Interviewer: The target is an Initiator Rep protein WH1 domain-containing protein from bacteria, with this sequence: MNSDLIVMDNKLIRASYRLTTNELRLIYCAISKMPKNEPIDHKTPYYVTKEDFIKLGVEPKNVAREIRSACSDLIKRTVIIETPIGDLETHWLHNVLHFKSETFERLKKQYPDAKNDEEFINALRLHNLLDSLPIVVNSDDNVVARIVFHEDMMPYLSDLKSHFTQYFLSDCKGFSGA

The starting design is a 64-residue minibinder: MSKKEELRQLGRNDRAQFRRELEEIEAAAGGMSEKEYSAALQQAHFRLFLAFVEYQRKVAEALQ

Computed backbone of the complex, before any changes:
């Protein structure tokens, strides 16, 4: 086993320099939900719950506000990736959906002009939100946000997960430093 | 101590702290609900993750 330094890509390191603890909680929650043995599709949404942040030490009375604030901050984070033909300026997140604290019946009241269920469903389909409907209806306000990472960040998320796993497992069974 | 050796020692210190936190959690586990135990473990892992991010920042500075 190599005892040398565990080193991530410098571009990812630069991207993470100024992230707050709550922004890092968002990333940590997403990495923890990623499948170990499958490629990660950049379109995969990650649902952030009150329980996720509470388990990571956030006060329950503040948790929804802190998740929303972290999402709002992370969507603003730009990343510059240097390439041989120019600097690619991109983002950590592709989008964020901030869920309303409402049941399905209250959501239908917000669309009073929908003449039938088909119009309601088609409105959700327009923005690729149909899959989120059962989650918001059944969450009892536990799910606060849905995040989607930008496609450009997928190699770096994989790298981060791999290198943290390596870091975590070093000396895990006891002292191995010489 | 060389910069590389300092960073190796930092990594060892971070993992040693994580190990101590796990030992404390296991020693206290008999007095914890399943939820409390799970949260304590998750918080220890998250603190190690924060340390790892800081470790990577220091590595980048040392390598330029």
């Amino acid at each position: 086993m190599n005892s040398d330094l565990i080193v991530m890509d410098n571009k990812l390191i630069r991207a993470s320099y100024r992230l707050t603890t709550n922004e890092l909680r968002l990333i940590y929650c997403a990495i923890s939900k990623m499948p170990k043995n499958e490629p990660i599709d950049h379109k995969t949404p990650y649902y952030v719950t009150k329980e996720d942040f509470i388990k990571l030490g956030v006060e329950p009375k503040n948790v929804a506000r802190e998740i929303r604030s972290a999402c709002s901050d992370l969507i603003k984070r730009t990343v510059i990736i240097e390439t041989p033909i120019g600097d690619l300026e991109t983002h950590w997140l592709h989008n964020v959906l901030h869920f309303k604290s409402e049941t399905f019946e209250r959501l239908k009241k917000q669309y009073p002009d929908a003449k039938n269920d088909e119009e309601f469903i088609n409105a959700l389909r327009l923005h690729n939100l149909l899959d989120s409907l059962p989650i918001v209806v059944n969450s009892d306000d536990n799910v606060v946000a849905r995040i989607v990472f930008h496609e450009d960040m997928m190699p770096y998320l994989s790298d981060l997960k791999s290198h943290f796993t390596q870091y975590f497992l070093s000396d895990c069974k006891g002292f191995s430093g010489a | 101590m060389s910069k590389k050796e300092e960073l190796r020692q930092l990594g060892r210190n971070d993992r040693a702290q994580f190990r101590r936190e796990l030992e404390e959690i296991e020693a206290a586990a008999g007095g914890m609900s399943e939820k409390e135990y799970s949260a304590a473990l998750q918080q220890a892992h998250f603190r190690l993750f924060l340390a790892f991010v800081e470790y990577q920042r220091k590595v980048a500075e040392a390598l330029q």

Where do they meet?

Designer: The structures here are computed, not measured, and so is every verdict on whether a change strengthens, weakens or maintains binding. The binder's second helix lies along a largely hydrophobic target surface that includes Leu24, Tyr28, Leu160, Phe164 and Phe168, and reaches the target's loop from Leu5 to Met8. Its first helix meets the target around Tyr167 and Asp171.

Interviewer: The first mutant is Gln42Ser/Leu50Met, in the second helix. Gln42 only grazes the target's Tyr28, Lys55 and Leu56, while Leu50 rests against its Leu24.

Designer: It ranks higher than the start and becomes the best design so far. Ser42 settles against Lys55, which also gains a hydrogen bond from the binder's Ser38. Met50 keeps Leu24 and reaches the target's Thr21. A longer, flexible side chain may fit that surface better, but this pair alone can't assign credit.

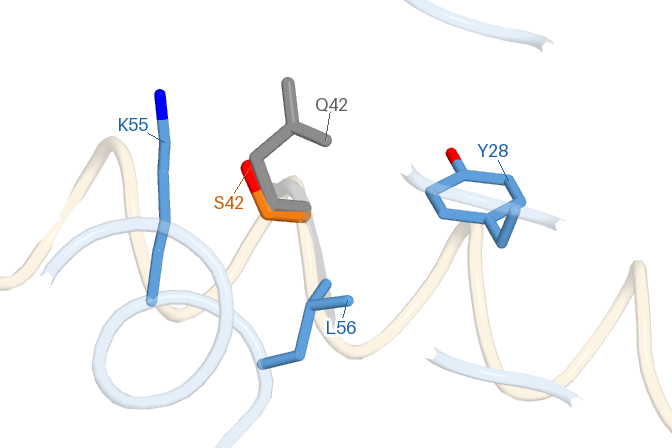
Gln42Ser beside the target's Tyr28, Lys55 and Leu56, with the old side chain gray, the new one orange and target residues blue. In every panel, a dashed line is a polar contact in that particular model; the text counts only contacts that most of the models share.

Interviewer: What about Phe52Trp? This second-helix ring sits among the target's Met8, Leu160, His163, Phe164 and Tyr167.

Designer: That ranks far lower. Tryptophan touches the same residues, so the contacts alone don't explain the drop. The larger ring may crowd the pocket, which would fit the binder's nearby Phe49 losing the target's Ile31.

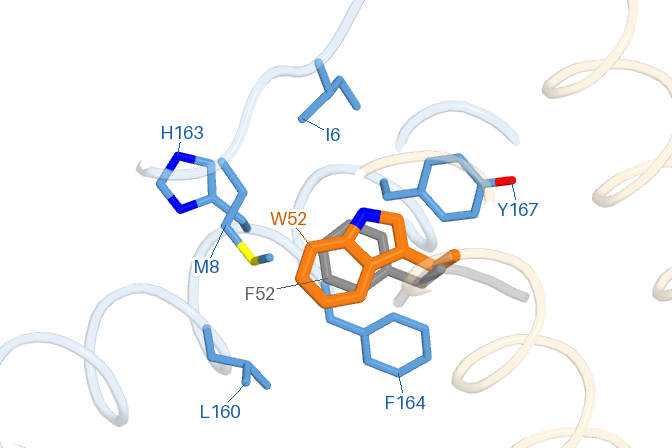
Phe52Trp among the target's Met8, Leu160, His163, Phe164 and Tyr167.

Interviewer: And Gln56Val, a turn further along? Gln56 hydrogen-bonds to the backbone of the target's Ile6 and Met8, and leans on Met8.

Designer: The ranking is about the same, so Gln56 stays. Valine keeps the Met8 contact but cannot make those hydrogen bonds. They may bring little net benefit, since polar groups give up bonds to water to form them.

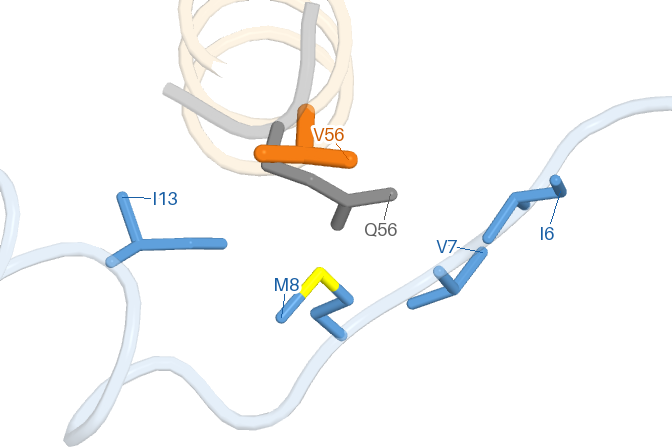
Gln56Val near the target's Ile6, Val7, Met8 and Ile13.

Interviewer: Lys35, early in the second helix, has no consistent contact with the target. What does Lys35Arg do?

Designer: It makes little difference and isn't kept. Arginine finds no lasting partner either, as might be expected when one positive side chain replaces another away from the interface.

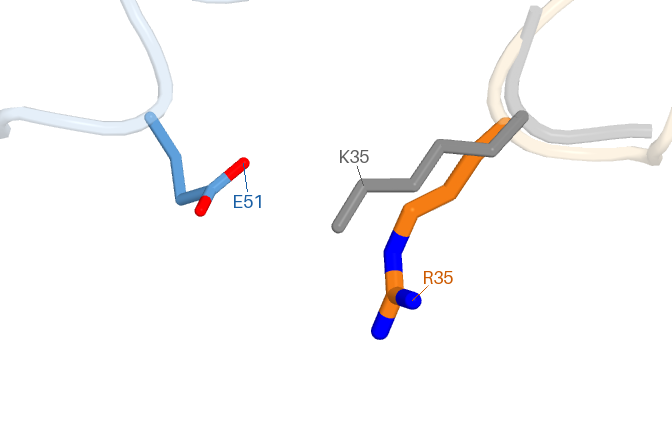
Lys35Arg with the target's Glu51.

Interviewer: Take Phe52Leu/Arg57Glu. Phe52 occupies the pocket from Met8 to Tyr167, and Arg57 has no regular partner in the best design so far.

Designer: This mutant ranks lower. Leu52 retains only the target's His163 and Phe164, while Glu57 picks up its Tyr17. An underfilled pocket is a plausible cause, though the charge reversal could also contribute.

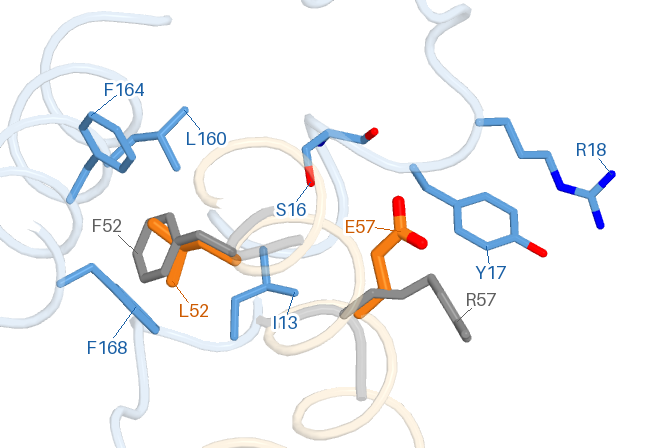
Phe52Leu/Arg57Glu with target residues including Tyr17, Leu160 and Phe164.

Interviewer: How does Gln56Leu/Gln64Tyr fare? Gln56 bonds to the target's loop backbone, and Gln64, at the binder's tip, touches nothing consistently.

Designer: It comes out roughly level, and neither replacement is adopted. Leu56 lies against Met8 without the hydrogen bonds, and Tyr64 reaches the target's Asn10. Meanwhile the binder's Val59 loses the target's Val7, so small gains and losses may cancel.

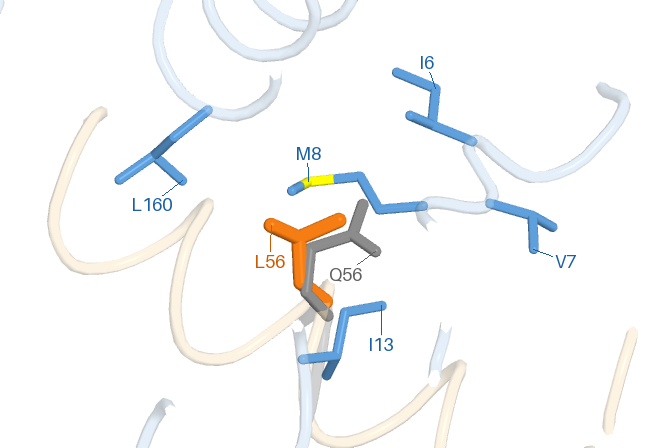
Gln56Leu near the target's Ile6, Val7, Met8 and Ile13.

Interviewer: In the first helix, Phe18 rests against the target's Phe168. What happens with Phe18Tyr?

Designer: It ranks higher, and Tyr18 joins Ser42 and Met50 in the best design so far. The ring still meets Phe168, and the binder's Arg15 now touches the target's Ser170 and forms a salt bridge with Asp171. The added hydroxyl may suit this polar border of the hydrophobic surface, but it shows no hydrogen bond to the target, so the cause is uncertain.

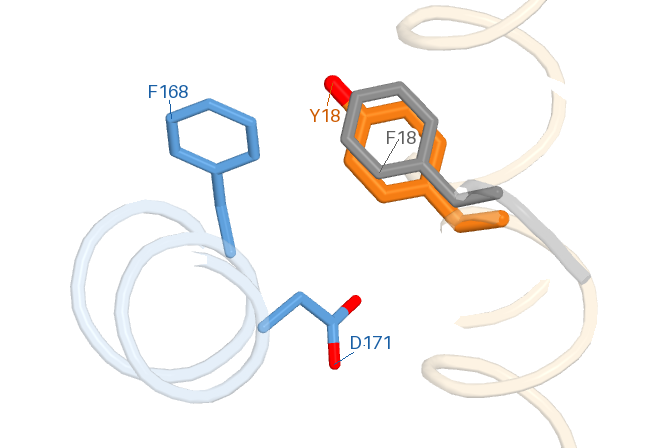
Phe18Tyr beside the target's Phe168 and Asp171.

Interviewer: What about Phe52Leu by itself? The phenylalanine still touches Met8, Leu160, His163, Phe164 and Tyr167.

Designer: The mutant ranks lower. Leucine holds only Phe164, and the binder's Asp14 loses its hydrogen bond to Tyr167. With leucine apparently too small and tryptophan perhaps too bulky, the pocket seems matched to a phenyl ring.

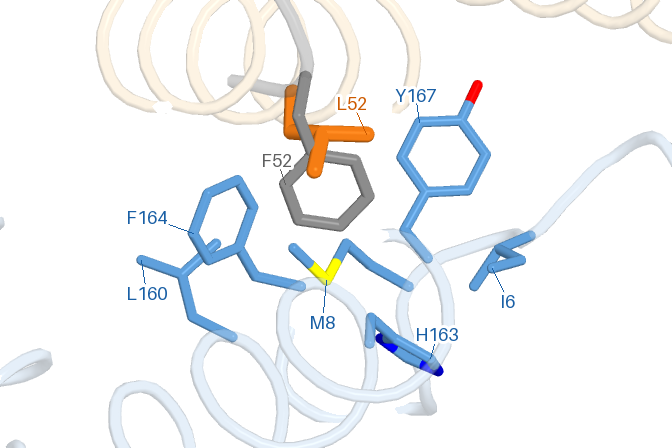
Phe52Leu among the target's Met8, Leu160, His163, Phe164 and Tyr167.

Interviewer: Leu63, near the end of the second helix, just brushes the target's Val7. And Leu63Ile?

Designer: There is no real change, so leucine remains. Isoleucine only skims Val7 and Asn10. The position is probably too peripheral for side-chain branching to matter.

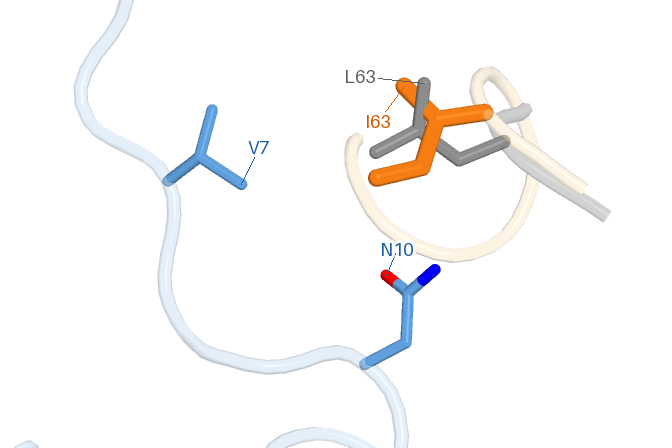
Leu63Ile near the target's Val7 and Asn10.

Interviewer: Consider Arg15Gln/Phe49Asn. Arg15 touches the target's Ser170 and pairs with Asp171. Phe49 nestles among its Tyr28, Ile31, Leu160 and Phe164.

Designer: That ranks far lower, and the prediction gives no reliable arrangement of the complex, so new contacts can't be described. Glutamine removes a charge, and asparagine puts a small polar group where a ring met hydrophobic residues. Either could be costly, and their effects can't be separated.

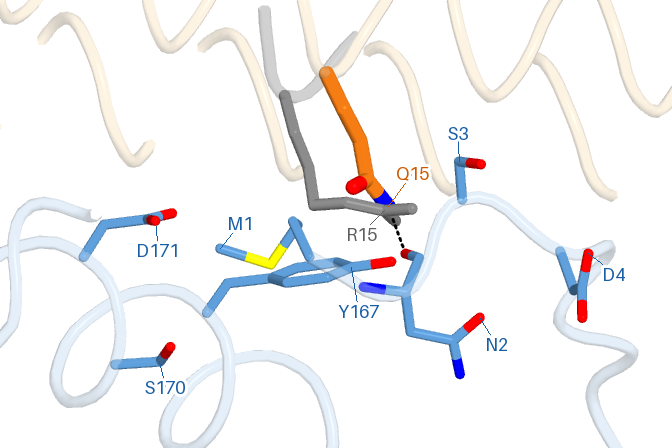
Arg15Gln with target residues including Tyr167, Ser170 and Asp171.

Interviewer: And Leu7Lys/Phe46Leu? Leu7, in the first helix, hardly reaches the target's Leu5. Phe46, in the second, spans its Thr21, Leu24, Arg25, Tyr28 and Leu56.

Designer: The pair ranks lower. Lys7 is just as marginal at the interface, while Leu46 lets go of Thr21 and Leu24. Reduced coverage there is the likelier explanation, although Lys7 could affect the binder's own fold.

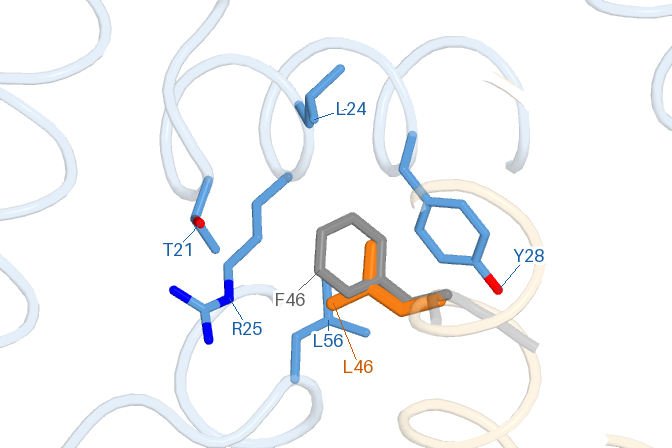
Phe46Leu among the target's Thr21, Leu24, Arg25, Tyr28 and Leu56.

Interviewer: How about Arg15Lys/Val59Ile? Arg15 has its salt bridge to Asp171, and Val59, late in the second helix, touches the target's Val7.

Designer: It ranks lower than the best design so far. Ile59 keeps Val7. Lys15 hydrogen-bonds to Ser170 and the backbone of Tyr167, and touches Asp171 without a salt bridge. The binder's Asp14 also loses Tyr167. Positive charge alone may not substitute for arginine's reach and shape, though Ile59 can't be ruled out.

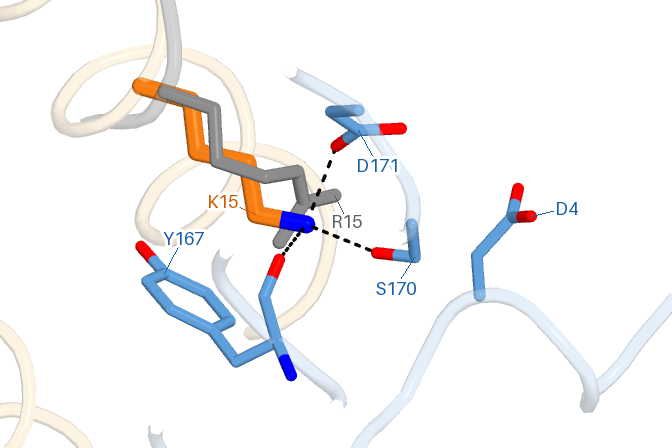
Arg15Lys near the target's Asp4, Tyr167, Ser170 and Asp171.

Interviewer: Ser42 sits against the target's Lys55. What does Ser42Gln, restoring the original residue, do?

Designer: The ranking holds about steady, and serine stays. Gln42 contacts the target's Tyr28 and Leu56 instead, so either residue seems acceptable. That hints that Met50 supplied the earlier gain, though Tyr18 is now present too.

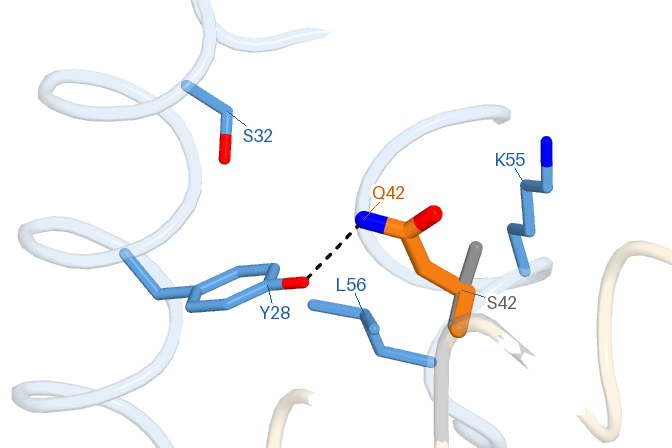
Ser42Gln near the target's Tyr28, Ser32, Lys55 and Leu56.

Interviewer: And Ser42Gln/His45Met? Ser42 touches Lys55, while His45, a turn along, hydrogen-bonds to the target's Tyr28 and lies against Tyr28, Phe164 and Phe168.

Designer: Together they rank lower. Met45 keeps the aromatic neighbors but loses the hydrogen bond. Gln42 makes only glancing contact, and Ser38 loses its bond to Lys55. Since Ser42Gln alone is neutral, His45Met is the likely cause, suggesting that histidine's polar ring offers something plain hydrophobic contact doesn't.

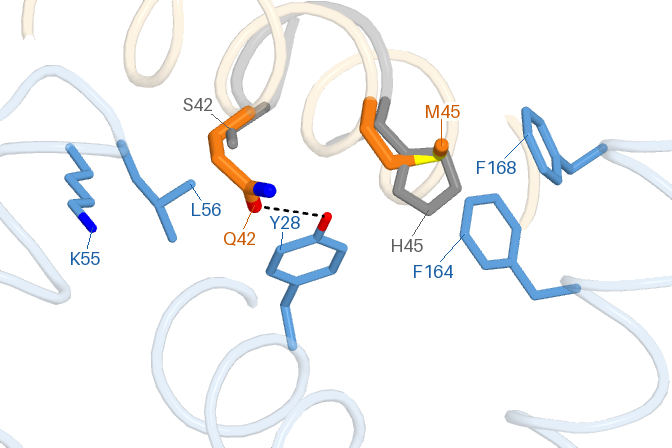
Ser42Gln/His45Met with the target's Tyr28, Lys55, Leu56, Phe164 and Phe168.

Interviewer: What of Arg15Pro/Gln56Val? Arg15 engages Ser170 and Asp171, and Gln56 bonds to the backbone of Ile6 and Met8.

Designer: This one ranks lower. Pro15 touches only Tyr167, and Val56 meets the target's Met8 and Ile13. Gln56Val was neutral before Tyr18 arrived, so suspicion falls on proline, which removes the salt bridge and tends to distort helices.

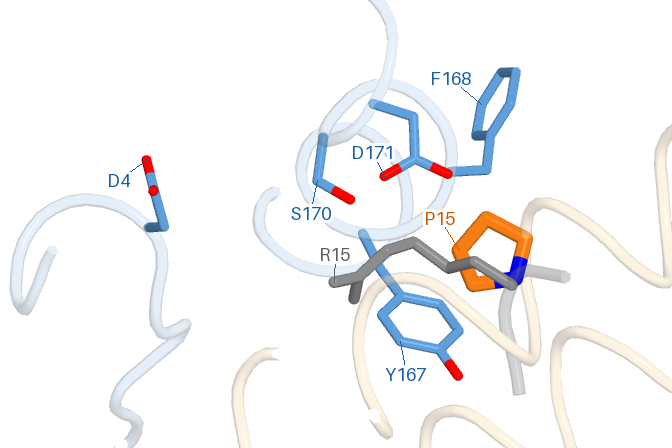
Arg15Pro near the target's Tyr167, Phe168, Ser170 and Asp171.

Interviewer: Which design is best overall?

Designer: The one carrying Phe18Tyr/Gln42Ser/Leu50Met, which ranks higher than the start and has a confidently predicted interface: MSKKEELRQLGRNDRAQYRRELEEIEAAAGGMSEKEYSAALSQAHFRLFMAFVEYQRKVAEALQ

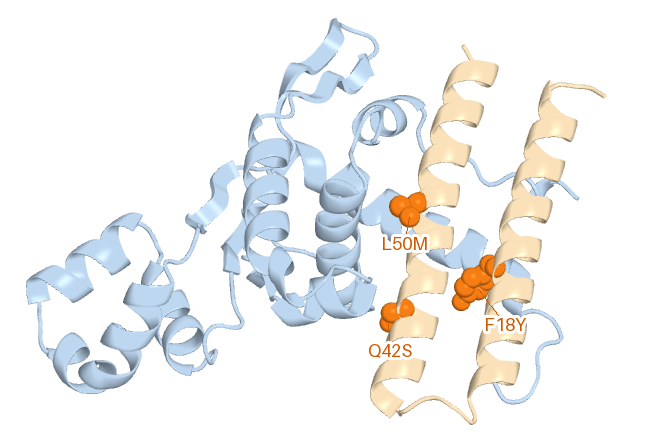
The whole final complex, with the target pale blue, the binder pale orange and side chains that differ from the start as orange spheres.

Interviewer: So what does this target want from a binder?

Designer: The predictions favor phenylalanines at binder positions 46, 49 and 52, covering the target's hydrophobic surface from Leu24 and Tyr28 to Leu160 and Phe164. The evidence is clearest at 52, as 46 and 49 change only alongside other replacements. Around that core they favor histidine at 45 to bond with Tyr28, probably methionine at 50 to reach Thr21, tyrosine at 18 against Phe168, and probably arginine at 15 to pair with Asp171. Binder positions 35, 42, 56, 63 and 64 appear tolerant of the replacements tried.

For predicted binding, avoid enlarging or shrinking Phe52, and be wary of smaller or polar side chains at 46 and 49, a purely hydrophobic one at 45, or giving up Arg15.